# Fitting a minibinder to aromatic rings and exposed backbone

A surface that mixes aromatic rings and prolines with serines and exposed backbone poses a double problem: a binder has to cover the greasy parts without stranding the polar groups it takes away from water. This site, on a putative restriction endonuclease domain-containing protein from Pirellulaceae, was such a surface.

Target sequence: MSIDPHPFPTYTAEDYAAWKGDWELWDGVPIAMSPSPFGRHQSVVAKTVTHLTLALEASDCHATVVSELDWIVRSDTVVRPDVMLICGDPPDTHQRATPALVVEVLSPSTQANDRGFKRTLYREQGVATYLIVDPIQETVESIHMDAPGAASTVVSSMKLTVCDHCEIDIDAARFFPKRRPA

Starting minibinder, 70 residues: MTKEERIRKILKEMGFSDEQIDKIIEYLKMQNIVPAEISEEQQEYLLEMLKPFLEEYYGVDVDEFLRRLR

Folding the sequences together gives this model.
Amino acid sequence: MSIDPHPFPTYTAEDYAAWKGDWELWDGVPIAMSPSPFGRHQSVVAKTVTHLTLALEASDCHATVVSELDWIVRSDTVVRPDVMLICGDPPDTHQRATPALVVEVLSPSTQANDRGFKRTLYREQGVATYLIVDPIQETVESIHMDAPGAASTVVSSMKLTVCDHCEIDIDAARFFPKRRPA
Amino acid sequence: MTKEERIRKILKEMGFSDEQIDKIIEYLKMQNIVPAEISEEQQEYLLEMLKPFLEEYYGVDVDEFLRRLR
């Protein structure tokens, strides 16, 4: 943790709880979140939730998929991933335990830090699978959380084991709305 | 002129020192307000959300800043 004087205001998750609007809190720093500014971003989030939920049901998994739920990581850090796959039942309020899978769907207002702060945070917290979805390029990038360095793979399909024993199949094409014919 | 250059110019016109401007710009970069990819509408939205923090911590009159930005 840096000890240098802060160029930024710093706050706690308790402070965060009283704020109006869409925020995250990164090591005490408030991060303003634009509402989902594009229908395509929201459509990709919905497709992601649908695909993951159907994959869990097909494998009879006791797990749940949530979208845009706060994850209180620690006293000075609160994030709201676009999609989380959580082992067991959904929490009564906020997520506190590490989700099995996190998906972030790129947007202009968040794009710069999804590969920096978020990648580092999710690795440190033990997120087994982190997917970055580009709604414009229509790519799904799997970040290798247990591999050395900054390894990642753009995938067309993948098989995951989540929540110890649950195998699910992921098809990148299902993350995106169907393209209209030319 | 880049978004950063424009923001720096406005803040200088509003009377901030180069040191103050550097700190404000660093904060705005963390908020993703500076990149060329963000639309003017999203930039204004984020600045309005950040108003209490920019005013209280950096002393920036956000309404005046937005007026000059437009």

All structures and changes in binding here came from prediction, not measurement.

At the start, the binder's second helix lay against target P7 to P9 and the strand from V29 to A32. The following loop reached target S109, and the third helix covered target Y11, W19, W23, S34 and P35. Mutated positions are always the binder's.

## N to T at position 32

Binder N32, in the loop, touched target S109 and hydrogen-bonded to its backbone. Threonine likely made the binder looser than the running best, still the starting design, and was dropped. It kept both interactions, so the contacts did not explain the loss.

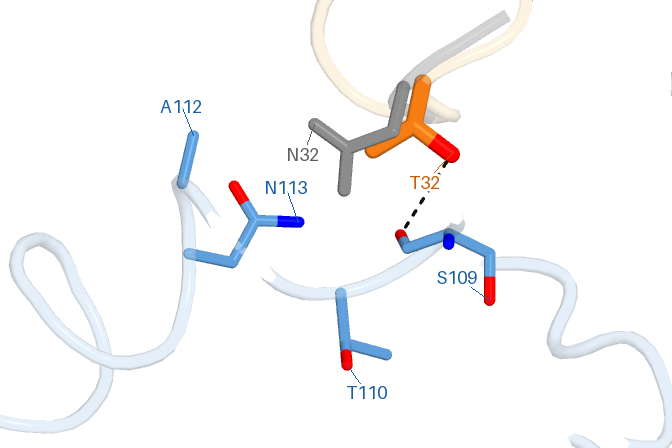
N to T at position 32, with the old side chain gray, the new one orange, and target S109, T110, A112 and N113 blue. Throughout, dashed lines are the polar contacts of just the one model drawn; a bond that most other predictions lack is treated as absent in the text.

## M to L at position 49 and F to Y at position 53

On the third helix, binder M49 lay against target W23 and A32, while F53 sat among target Y11, W19, W23 and P30. With leucine and tyrosine introduced, we saw far looser predicted binding, and neither was kept. The binder could not be placed reliably, and this design alone could not apportion the blame.

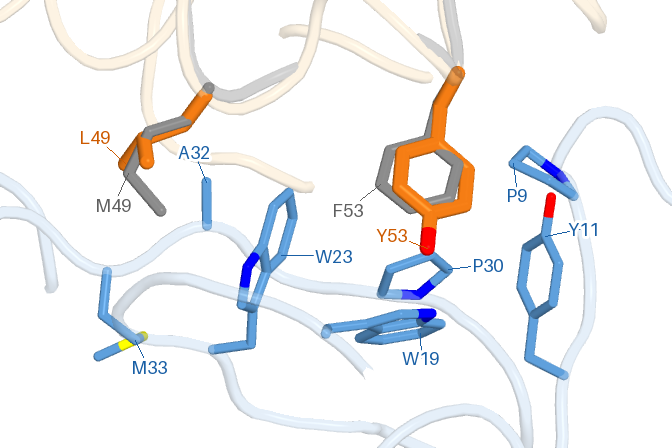
M to L at position 49 and F to Y at position 53, overlaid on the earlier pose near target Y11, W19, W23 and A32.

## Q to L at position 31 and M to I at position 49

Binder Q31, on the second helix, hydrogen-bonded to the backbone of target P30 and A32 and touched I31; binder M49 covered target W23 and A32. In predicted binding, this pair was a long step backward and was discarded. No trustworthy pose emerged. Leucine cannot make glutamine's side-chain hydrogen bonds, and isoleucine is less pliable than methionine, so either could have mattered.

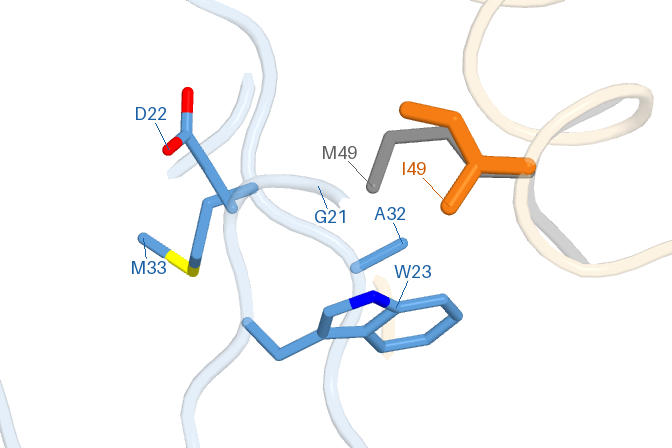
M to I at position 49, overlaid on the earlier pose near target W23 and A32.

## F to Y at position 53

Here binder F53, nestled among target Y11, W19, W23 and P30, was mutated alone. The effect on the computed hold: far looser, so phenylalanine stayed. Again the pose was unresolved. One added hydroxyl had been enough, plausibly because the hydrophobic pocket offered it neither room nor a partner. This could account for the earlier pair containing tyrosine, leaving leucine at 49 unjudged.

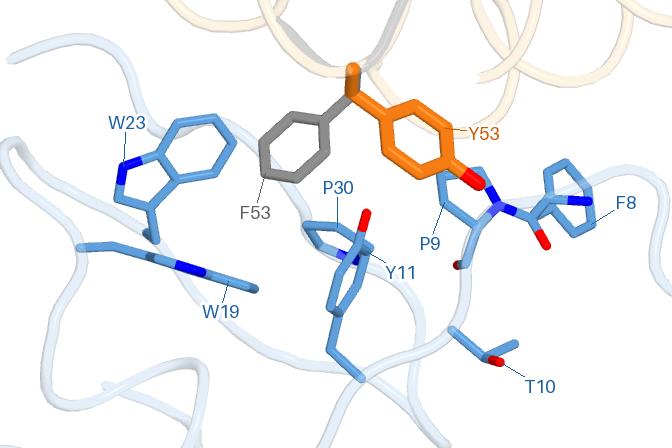
F to Y at position 53, overlaid on the earlier pose among target Y11, W19, W23 and P30.

## Q to Y at position 42

Binder Q42, on the third helix, only grazed target S34, P37, P108 and S109. Tyrosine likely left the binder neither tighter nor looser, and the running best stood. The ring rested on target S34, and binder Y57 gained a hydrogen bond to the backbone of target F8, but these contacts brought no evident benefit.

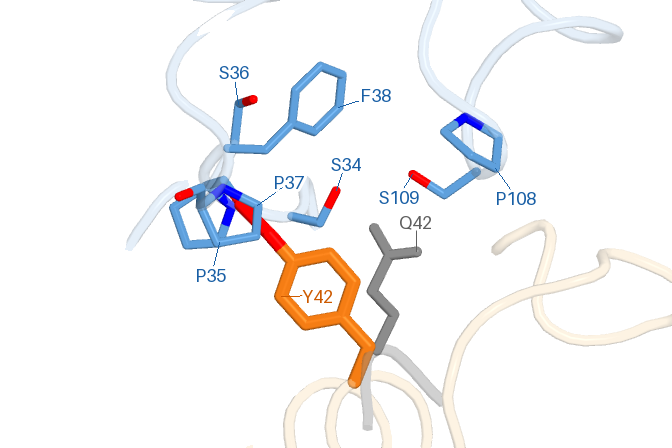
Q to Y at position 42, near target S34, P37, P108 and S109.

## E to D at position 37 and Y to K at position 45

Binder E37, in the loop, brushed target P108, while Y45, on the third helix, lay over target S34 and P35. Introducing aspartate and lysine gave much looser predicted binding, and both were dropped. There was no dependable pose to inspect. Swapping a ring against proline for a charged chain may have been costly, but neither mutation was tried alone.

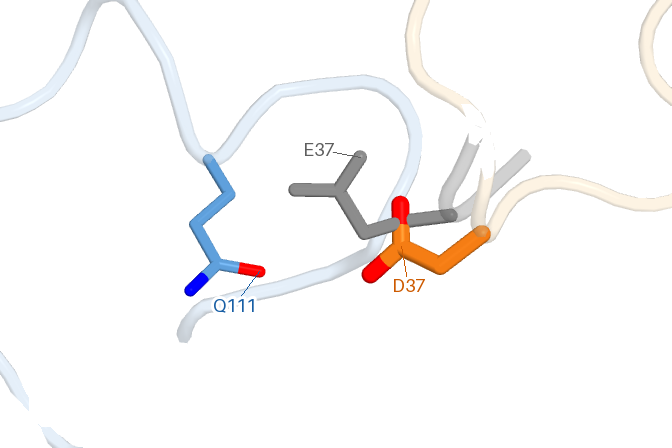
E to D at position 37, overlaid on the earlier pose with target Q111.

## E to L at position 26

Binder E26, on the second helix, leaned on target P7 and F8. For predicted binding, leucine was an improvement, and this design became the running best. L26 touched the same residues, and a hydrocarbon probably suited their nonpolar rings better than a carboxylate had. Hydrogen bonds also appeared from binder Q42 to target S34 and from binder Y57 to the backbone of target F8.

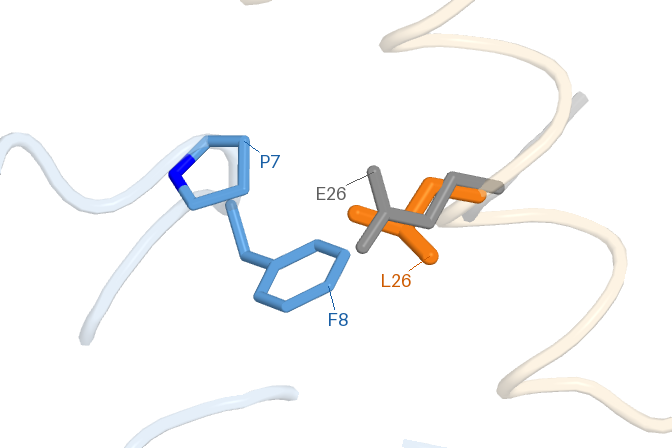
E to L at position 26, beside target P7 and F8.

## F to L at position 53 and Y to L at position 58

Binder F53 occupied the aromatic pocket, and Y58, farther along the helix, touched target P9 and hydrogen-bonded to the backbone of P7. The modelled effect of two leucines: a far looser hold, so neither was retained. L53 reached target W23 and P30 but no longer Y11 or W19, and L58 touched target F8 without the hydrogen bond. The second helix lost contacts too. An underfilled pocket and the missing bond could both have contributed.

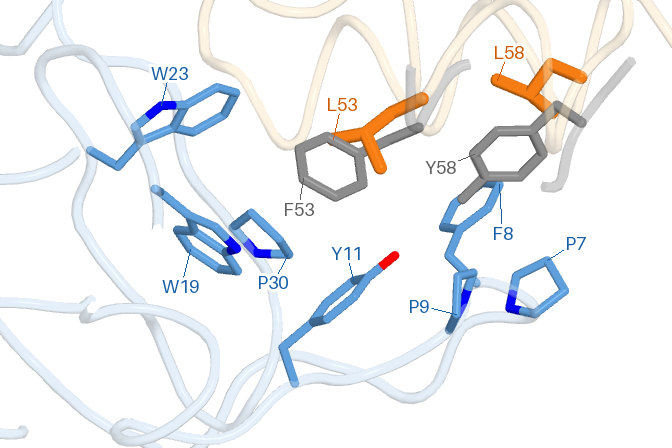
F to L at position 53 and Y to L at position 58, near target P7, F8, Y11, W19 and W23.

## Y to W at position 27

Binder Y27, on the second helix, fitted against target F8, P9 and V29 and hydrogen-bonded to the backbone of P30. Tryptophan was predicted to make a looser binder and was set aside. It kept target F8 and P9 but lost V29 and the bond. Binder L26 also left target P7, and binder Y57 lost its hydrogen bond, suggesting that the larger ring disturbed its neighbours.

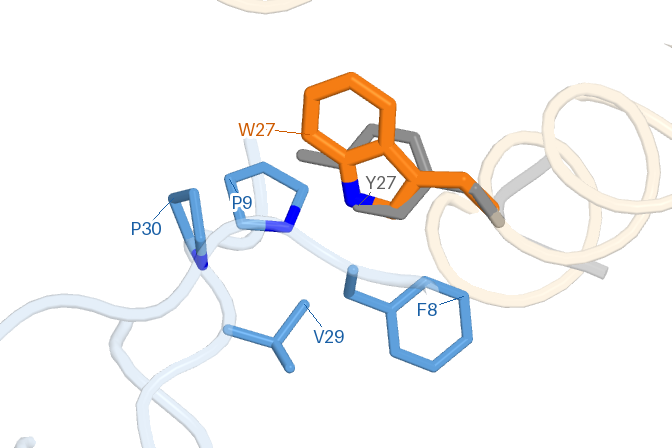
Y to W at position 27, among target F8, P9, V29 and P30.

## K to Y at position 23 and N to W at position 32

Binder K23, on the second helix, scarcely reached target P7, while binder N32 bonded to the backbone of target S109. With both aromatics in, we saw far looser computed binding, and the running best stood. Y23 settled on target P7, and binder W32 moved to target A112 and N113, giving up the bond. That loss may have hurt, although threonine had shown that keeping the bond was not sufficient.

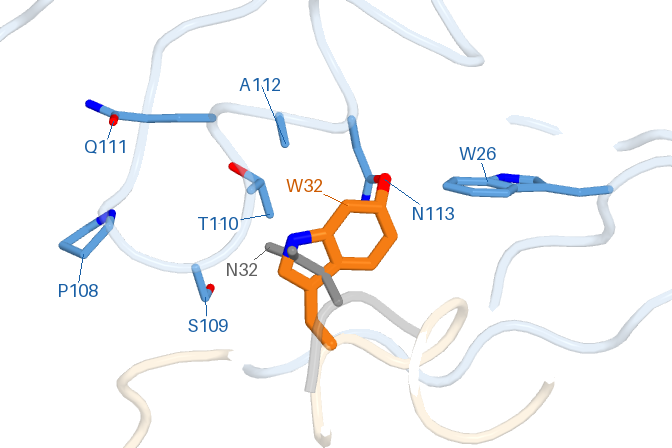
N to W at position 32, near target S109, A112 and N113.

## Q to L at position 42 and L to K at position 46

Binder Q42 now hydrogen-bonded to target S34 and touched P37; a turn away, binder L46 covered target A32, M33 and S34. In predicted binding, the pair improved on the running best, and both were carried forward. L42 met target P108, while K46 stayed against target A32 and hydrogen-bonded to the backbone of A32 and S109. Lysine's long stem and polar tip may have suited this mixed surface, but its share was not isolated.

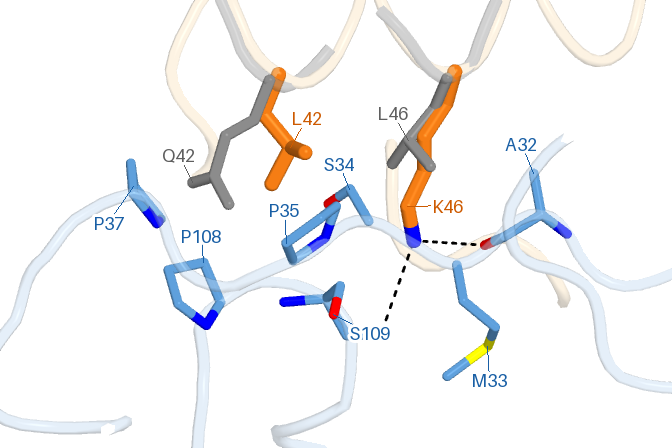
Q to L at position 42 and L to K at position 46, near target A32, S34, P108 and S109.

## L to P at position 42 and L to F at position 50

Binder L42 touched target P108, and L50, on the same helix, sat against target W23 and A32. The predicted effect of proline and phenylalanine: a much looser hold, and both were rejected. No reliable complex was obtained. Proline could have distorted the helix, or phenylalanine could have crowded target W23.

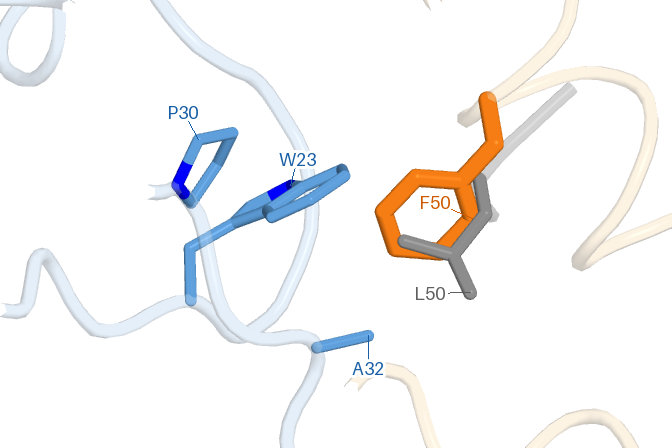
L to F at position 50, near target W23, P30 and A32.

## Y to F at position 27 and L to E at position 42

Binder Y27 still contacted target F8, P9, V29 and the backbone of P30, and binder L42 rested on target P108. Together, the mutations were predicted to make a tighter binder, which became the running best. F27 kept the ring's contacts and lay against target P30 without a hydrogen bond. E42 hydrogen-bonded to target S34 and S109, although binder K46 lost its bond to target A32. A carboxylate suits serine donors and a phenyl ring suits a nonpolar patch, so either might have supplied the gain.

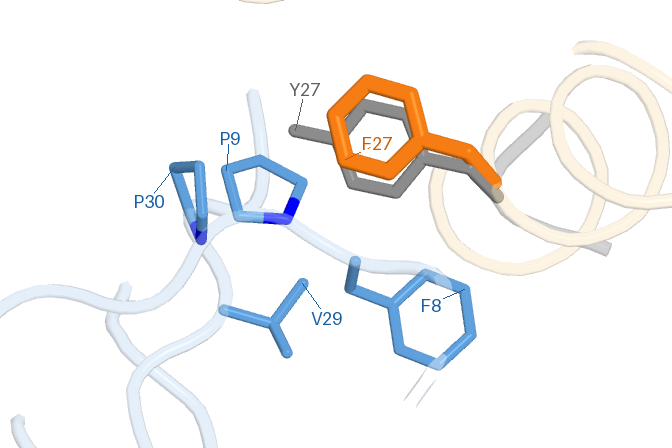
Y to F at position 27, among target F8, P9, V29 and P30.

## Y to F at position 45 and K to W at position 46

Binder Y45 covered target S34 and P35, and binder K46 touched target A32. Introducing phenylalanine and tryptophan gave far looser modelled binding, and neither was kept. F45 retained only target P35, W46 spread over target A32, M33 and S34, and binder E42 lost both serine hydrogen bonds. The bulky indole may have displaced the glutamate.

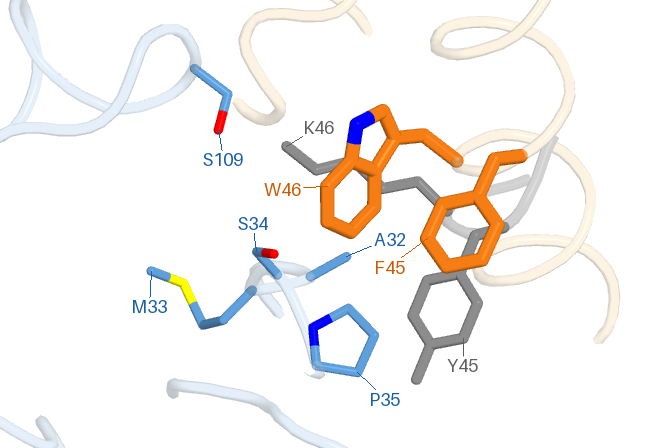
Y to F at position 45 and K to W at position 46, near target A32, S34, P35 and S109.

## Y to L at position 45

Binder Y45, over target S34 and P35, was now mutated alone. In predicted binding, leucine was neither a gain nor a loss, and tyrosine stayed. L45 kept target P35, while binder M49 slipped off target G21 and D22. A nonpolar contact with the proline apparently sufficed, casting suspicion on tryptophan in the preceding design.

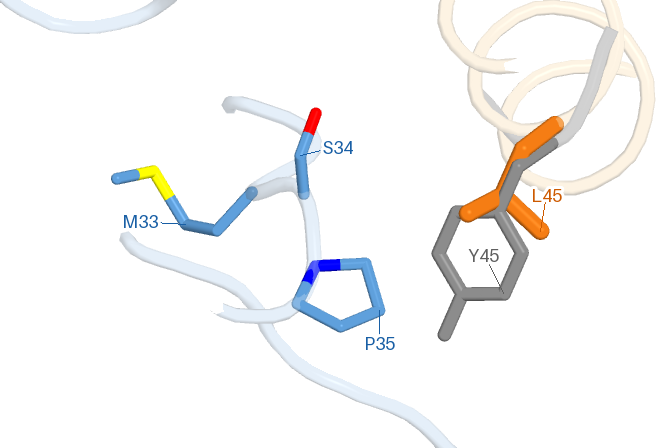
Y to L at position 45, beside target M33, S34 and P35.

## The overall best design and what the target wants

The overall best carried E to L at position 26, Y to F at position 27, Q to E at position 42 and L to K at position 46. It was predicted to bind far better than the start, with a confidently modelled interface.

Final sequence: MTKEERIRKILKEMGFSDEQIDKIILFLKMQNIVPAEISEEEQEYKLEMLKPFLEEYYGVDVDEFLRRLR

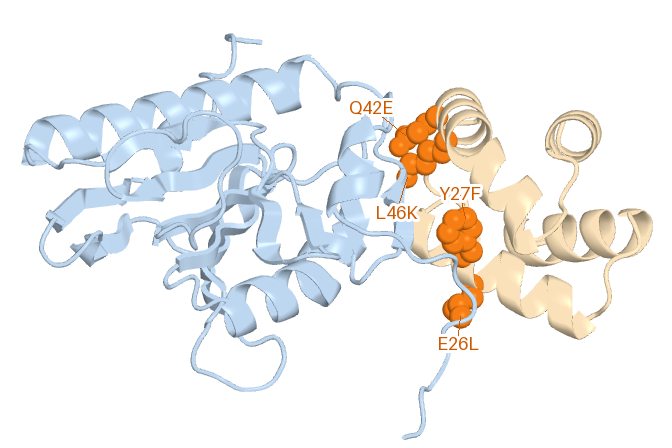
The final complex, with the target pale blue, the binder pale orange, and side chains differing from the start as orange spheres.

The predictions favored nonpolar side chains of the right size on the target's rings: binder F53 among target Y11, W19, W23 and P30, and binder L26 and F27 around target F8. Binder M30, M49 and L50 completed that face, and either tyrosine or leucine at 45 served against target P35.

Polar side chains were favored where the target offered partners. Binder Q31, N32, Y57 and Y58 bonded to target backbone, and binder E42, with K46 alongside, met target S34 and S109. F27, E42 and K46 each arrived in a pair, so their individual worth remained uncertain.

The predictions argued most clearly against tyrosine at 53, and also against tryptophan at 27 and threonine at 32. Paired mutations gave less certain warnings against shrinking 53, removing the polar groups at 31 or 58, charging 45, placing proline at 42, or putting large aromatics at 32, 46 or 50.